# Tuning a nanobody against RsfS

The starting design is a 116-residue nanobody modelled against ribosomal silencing factor RsfS from an unclassified Bacillota bacterium. All structures and binding outcomes here are predictions, with no measurements behind them.

Target: MVRLVIHLLVNLEKLQAELPSTHHAKLAAAAALEKKADDVVLIDMSSVSIMADYFLVCSVHTEGHARGVREAIEESMETSELKLRRREGSDSSGWVLLDWGDIVVHIFRGSEREYYDLEGLWGDAPAVKVEDTRSGDAV

Starting design: QVQLVESGGGLVRTGGSLRLSCAASGSNVVIKSVKWYRQAPGLQREWIATIVGPISKEYASSVEGRFTGSRENEETVYLYLNNLEPEDTAVYYCEVRIAGRRGTYWGQGTQVTVSS

Predicted structure:
Amino acid sequence: MVRLVIHLLVNLEKLQAELPSTHHAKLAAAAALEKKADDVVLIDMSSVSIMADYFLVCSVHTEGHARGVREAIEESMETSELKLRRREGSDSSGWVLLDWGDIVVHIFRGSEREYYDLEGLWGDAPAVKVEDTRSGDAV
Amino acid sequence: QVQLVESGGGLVRTGGSLRLSCAASGSNVVIKSVKWYRQAPGLQREWIATIVGPISKEYASSVEGRFTGSRENEETVYLYLNNLEPEDTAVYYCEVRIAGRRGTYWGQGTQVTVSS
């Protein structure tokens, strides 16, 4: 799994152990990036009165792409022994929701991401765009 | 002009249920999302639920499992309040986003009173 590569990561590890929900969010983001999902964003929901600590939001281009991203994330979460609590939508529906409790994943196809604008709706929550800096130079 | 009306509040005993309605009227109104809030006397407004499109429903931990949001149609959404307790007494508000329109729209609020 590709960890977020930031020069500051070594210093942060010396300060505090990574929380389980943050680890799961990074694994889901890495799985999405491995399958070439676009515009992968993590929203830190921990300050909201909600069960989830993170929303992951990403974009895909086709039904097959949606299935590939969904399956990769599900496998990564299953390997971490998380049980899926709720699934909504289908790979053909343009919006798939996967809920593991402390992380909720949203996979959008087409214009539905901009139309519903979860990022704007939860705009008071901090958000970060996740990028795979290793692959950007190779291709 | 878009007008937003909440309704369905009332007086109910502990353990009872109510259905709140948030209805928008106007030309070509399609509700994209709704946030529900409540405000008890002397307290800050509390977010309690967000329903986005057909599939996203999130609830505050204080109401999860007891309250359920749903869409009736493009202009009307519901919030079902079950197993009500006296601490649920508040004015309930909806805040909606409407397709093709900027900003959000609020209703006037509907009073829920839960007696012991």

Numbering is sequential along each chain and follows no antibody scheme. The binder's CDR2 lies against the target's strand residues Phe55 and Trp95, while CDR1 and CDR3 reach the target's Tyr115 and Leu121. The binder's framework Trp47 rests on the target's Val48, Ile50 and Trp122. Every substitution below is in the binder.

## 1. K32S/Y59R

Does K32S/Y59R bind better than the starting design? No, it is predicted to bind far worse and is dropped. Lys32 in CDR1 lies against the target's Tyr115 and hydrogen-bonds to its backbone, while Tyr59 in CDR2 only grazes the target's Ser49 and Ile50. Serine may be too short to replace lysine, but the variant has no reliable pose to inspect.

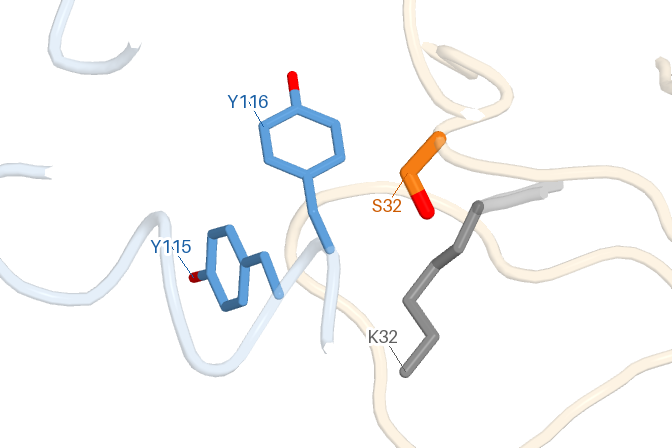
K32S near the target's Tyr115 and Tyr116, with the old side chain gray, the new one orange and target residues blue. Here and below, any dashes link polar atoms that lie close in one sampled model; the text counts only contacts that most of the models share.

## 2. S56M/E58M

Is binding diminished by S56M/E58M? No, predicted binding is enhanced, and both substitutions carry forward. In CDR2, Ser56 touches only the target's Trp95, whereas Met56 also reaches Phe55, Leu97 and Trp122. Position 58 trades the target's Ile50, Phe55 and Trp122 for Met51. Flexible, nonpolar methionines probably suit this oily surface better than a small hydroxyl and a charge.

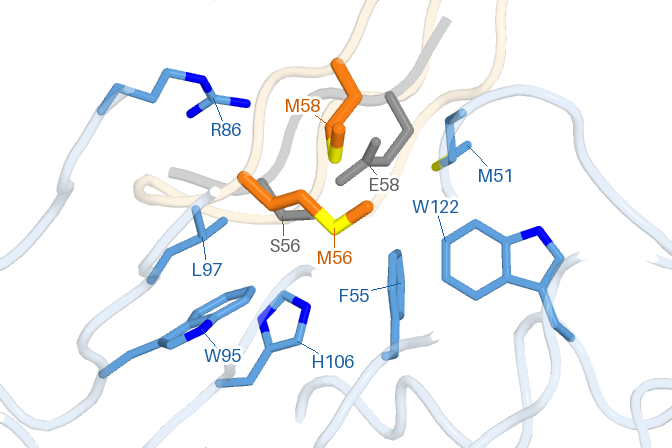
S56M/E58M among the target's Met51, Phe55, Trp95, Leu97 and Trp122.

## 3. K35L/R102S

Following K35L/R102S, how does the binder compare with the best design so far? It is predicted to bind better, so both changes stay. Leu35 in CDR1 keeps the lysine's contact with the target's Leu121 but gives up Trp122. Position 102 in CDR3 has no lasting contact before or after. Removing a charge beside nonpolar residues may help, though neither substitution is tested alone.

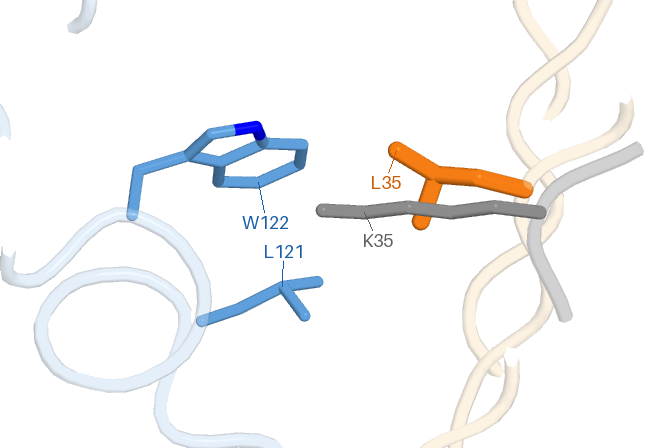
K35L beside the target's Leu121 and Trp122.

## 4. M56S/M58E

Is M56S/M58E likely to be harmful? Yes, predicted binding weakens, and the methionines stay. Restoring serine shrinks position 56's reach from the target's Phe55, Trp95, Leu97, His106 and Trp122 to Trp95 alone. Glu58 exchanges the target's Met51 and Val104 for Ile50 and Phe55. This reversal supports the value of the methionines as a pair.

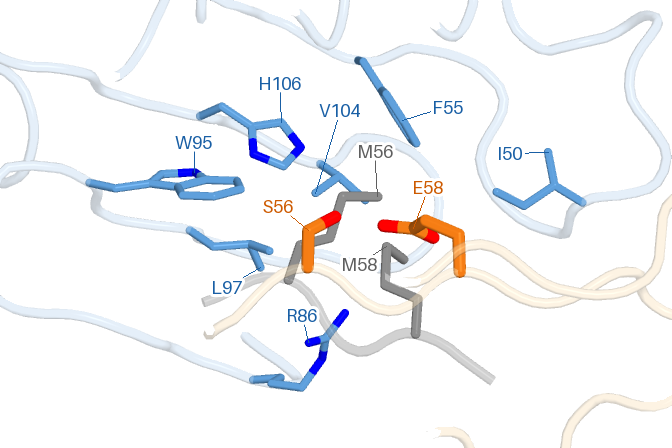
M56S/M58E near the target's Ile50, Phe55, Trp95, Leu97 and Val104.

## 5. L35A/T50L

Plainly, does L35A/T50L help or harm? It harms predicted binding badly and is set aside. Ala35 no longer reaches the target's Leu121. Leu50 in CDR2 meets the target's Met51 and Trp122 just as threonine does, while the binder's Val52, Ile55 and Met56 each lose a partner. A gap at 35 or a poor fit at 50 could be responsible.

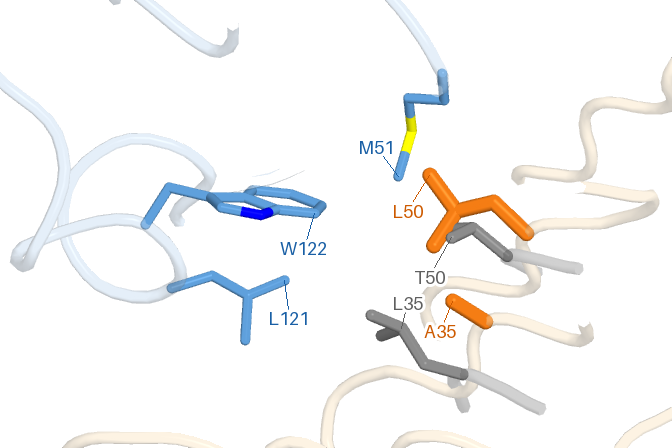
L35A/T50L beside the target's Met51, Leu121 and Trp122.

## 6. V52L/G53V

Would you agree that V52L/G53V outdoes the best design so far? The prediction disagrees: it binds far worse and is discarded. Val52 nestles among the target's Trp95, Tyr116 and Leu118, and Gly53 brushes Tyr116. Added bulk might crowd this stretch of CDR2, but no dependable pose emerges to confirm that.

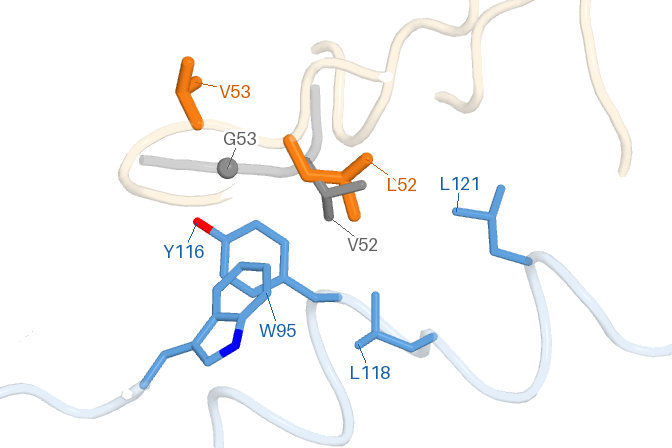
V52L/G53V near the target's Trp95, Tyr116 and Leu118.

## 7. K32L/P54Y

Does K32L/P54Y diminish binding? No, predicted binding is about level, and the best design so far stands. Leu32 loses the hydrogen bond to the target's Tyr115 but lies against both Tyr115 and Tyr116. In CDR2, Tyr54 gives up proline's contact with the target's Tyr116. Nonpolar contact at 32 may offset these losses.

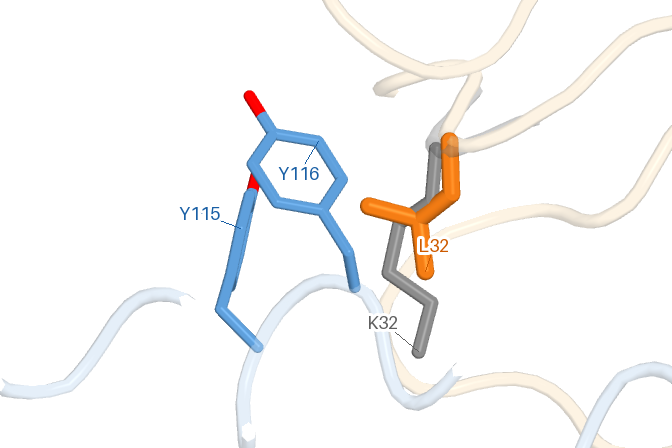
K32L against the target's Tyr115 and Tyr116.

## 8. T50K/I55T

How does the binder fare after T50K/I55T? It is predicted to bind far worse, so neither change is kept. Thr50 contacts the target's Met51 and Trp122, and Ile55 in CDR2 covers the target's Glu88, Trp95 and Leu97. A charge and a smaller polar group plausibly suit these largely nonpolar spots poorly, although the variant's pose is too uncertain to tell.

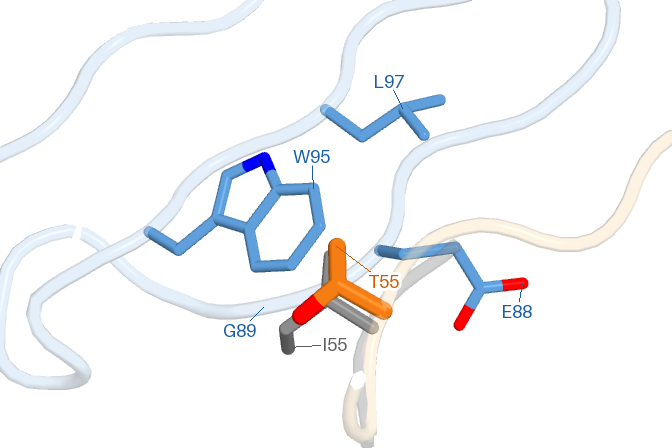
I55T near the target's Glu88, Trp95 and Leu97.

## 9. V52L/A99L

Should we expect V52L/A99L to hurt? Yes, it is much worse in the prediction and is dropped. Leu52 keeps the target's Trp95 and Leu118 but loses Tyr116, while Leu99 in CDR3 touches the target's Tyr115 as alanine does. The binder's Glu64 also loses its salt bridge to the target's Arg85. Both variants containing V52L fare badly, which casts suspicion on it without isolating it.

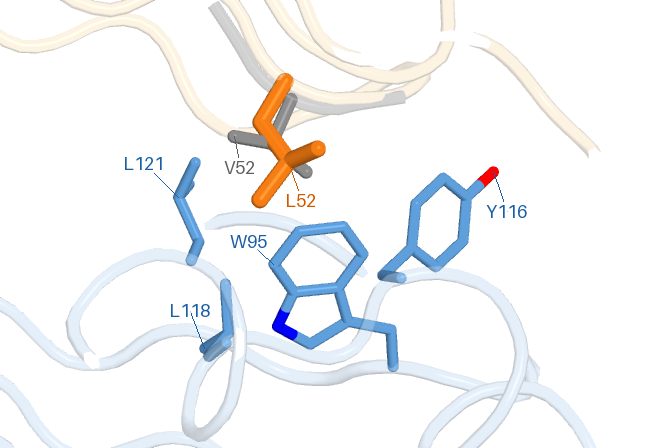
V52L among the target's Trp95, Tyr116 and Leu118.

## 10. K32T/G53R

Is K32T/G53R a help or a harm? It is a large predicted harm and goes no further. Thr32 still touches the target's Tyr115 but loses the hydrogen bond. Arg53 lies against the target's Tyr116 and bonds to it through its own backbone, yet the binder's Ile55 and Met56 lose Leu97 and Trp122, respectively. Replacing glycine may disturb how CDR2 sits, which would also fit variant 6.

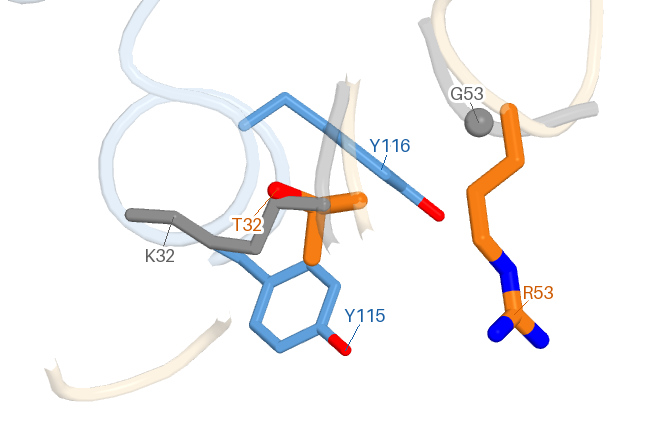
K32T/G53R beside the target's Tyr115 and Tyr116.

## 11. N28S/S33A/R101Y/T104S

Is N28S/S33A/R101Y/T104S a better binder than the best design so far? Yes, it is predicted to be, and all four changes carry forward. In CDR1, Ser33 only skims the target's Leu121, whereas Ala33 settles against Trp122. Tyr101 in CDR3 grazes the target's Gly120 and Leu121, where arginine has no lasting contact. Positions 28 and 104 have none before or after.

The pose also shifts: the binder's Lys32 moves from the target's Tyr115 to Leu121, Leu35 moves from Leu121 to Met51, and framework Tyr37 meets Ile50. This reseating may explain the gain, but no single substitution can claim it.

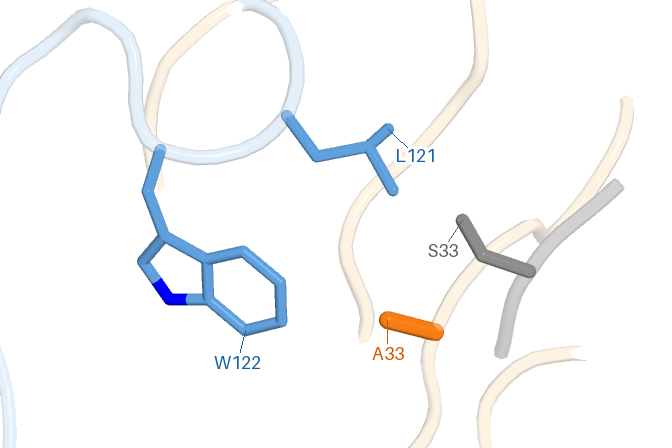
S33A beside the target's Leu121 and Trp122.

## 12. A33F/S102H

Is binding reduced by A33F/S102H? Yes, predicted binding falls sharply, and the variant is dropped. Phe33 keeps alanine's contact with the target's Trp122 and adds Met51, Phe55 and Leu118. His102 loses the contact that serine now makes with the target's Gly123. The extra contacts do not explain the decline, though the ring may be too bulky here.

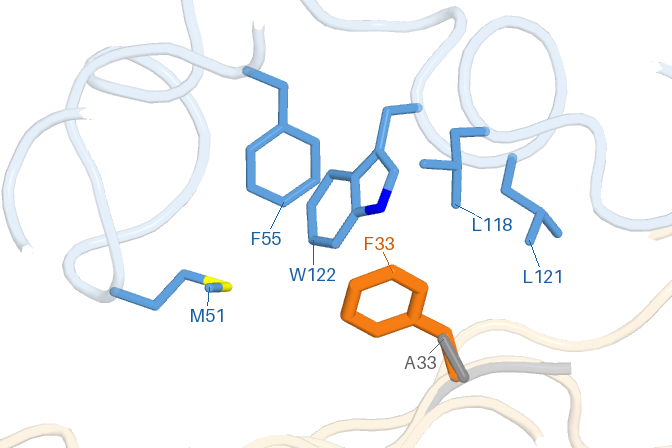
A33F among the target's Met51, Phe55, Leu118 and Trp122.

## 13. Y59F/R97I

Where does Y59F/R97I leave the binder? It is predicted to bind worse and is not kept. Arg97 in CDR3 hydrogen-bonds to the target's Leu121 backbone, lies against Leu121 and Trp122, and forms a salt bridge with Asp124. Isoleucine retains only the nonpolar Leu121 contact. Phe59 loses the backbone hydrogen bond from Tyr59 to the target's Arg86, and the pose shifts. The lost polar links are a likely cause.

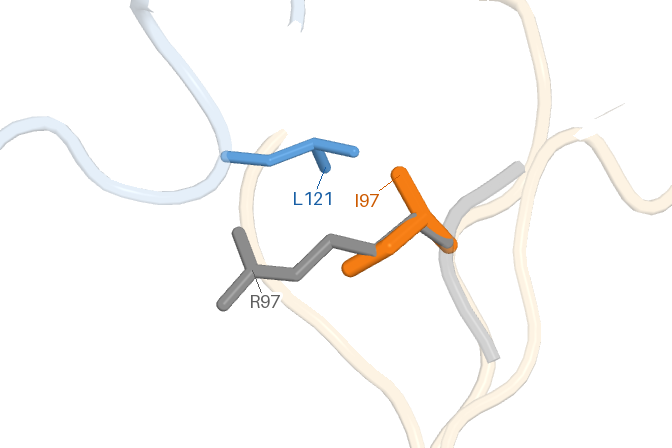
R97I near the target's Leu121, with the old binder laid onto the new pose.

## 14. K32L/T50Y/I55L/Y101L

Is K32L/T50Y/I55L/Y101L likely to do harm? No, it is predicted to be roughly neutral, so the best design so far remains. Leu32 adds the target's Tyr115 and Tyr116 to Leu121, and Tyr50 adds Phe55 to Met51. Leu55 lets go of the target's Gly89 and Trp95 and merely brushes Glu88, while Leu101 only grazes Gly120. Gains and losses may cancel.

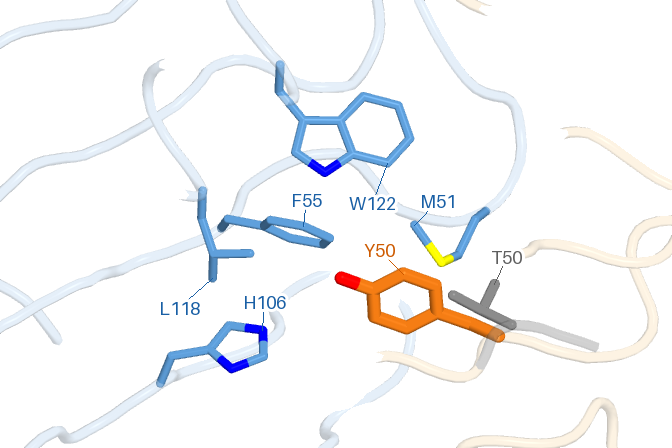
T50Y near the target's Met51, Phe55 and Trp122.

## 15. R97K/S102A

Put simply, does R97K/S102A help or harm? It harms predicted binding and is left out. Lys97 preserves arginine's hydrogen bond and nonpolar contacts but misses the salt bridge to the target's Asp124. Ala102 loses the target's Gly123. Arginine's longer reach may matter, since both replacements lose that bridge, although each comes with another substitution.

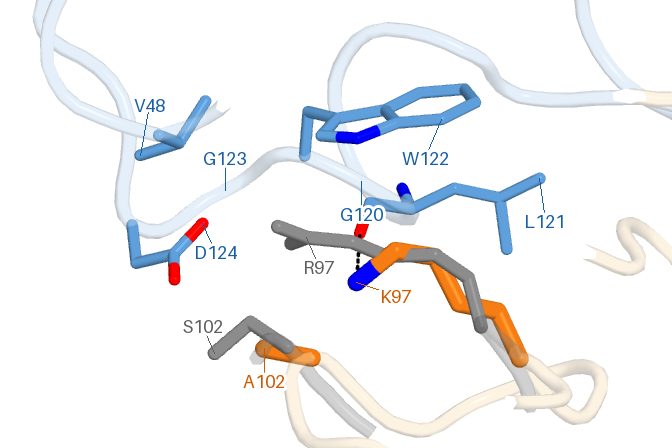
R97K/S102A near the target's Leu121, Trp122, Gly123 and Asp124.

## What this target wants

Variant 11 is the best overall and is predicted to bind far better than the start, with a confidently modelled interface. It carries N28S/S33A/K35L/S56M/E58M/R101Y/R102S/T104S.

Final design: QVQLVESGGGLVRTGGSLRLSCAASGSSVVIKAVLWYRQAPGLQREWIATIVGPIMKMYASSVEGRFTGSRENEETVYLYLNNLEPEDTAVYYCEVRIAGYSGSYWGQGTQVTVSS

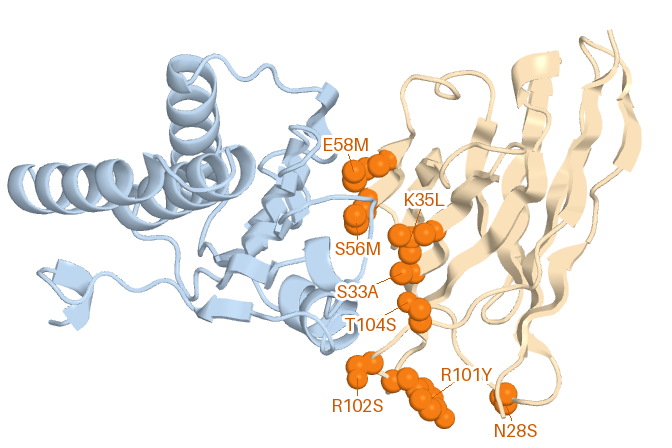
The final complex, with the target pale blue, the binder pale orange and side chains that differ from the start as orange spheres.

The predictions favor nonpolar coverage of the target's strands. The binder's Met56 spans Phe55, Trp95, Leu97 and His106, its Met58 meets Arg86, Leu97 and Val104, and its Val52 and Ile55 rest on Trp95. At the target's loops, they favor a small Ala33 against Trp122 and a nonpolar Leu35 against Met51, with the binder's aromatic Tyr37 and Trp47 on Ile50.

Polar links complete the modelled interface: the binder's Arg97 reaches Leu121 and Asp124, and its Glu64 and Tyr59 backbone hold Arg86. A long lysine or leucine appears acceptable at binder position 32, and serine is favored at 102.

The predictions disfavor enlarging the binder's Ala33, Val52 or Gly53, shrinking Leu35, putting a charge at 50, making 55, 56 or 58 polar, and replacing Arg97. Because the substitutions come in groups, each of these warnings is an inference.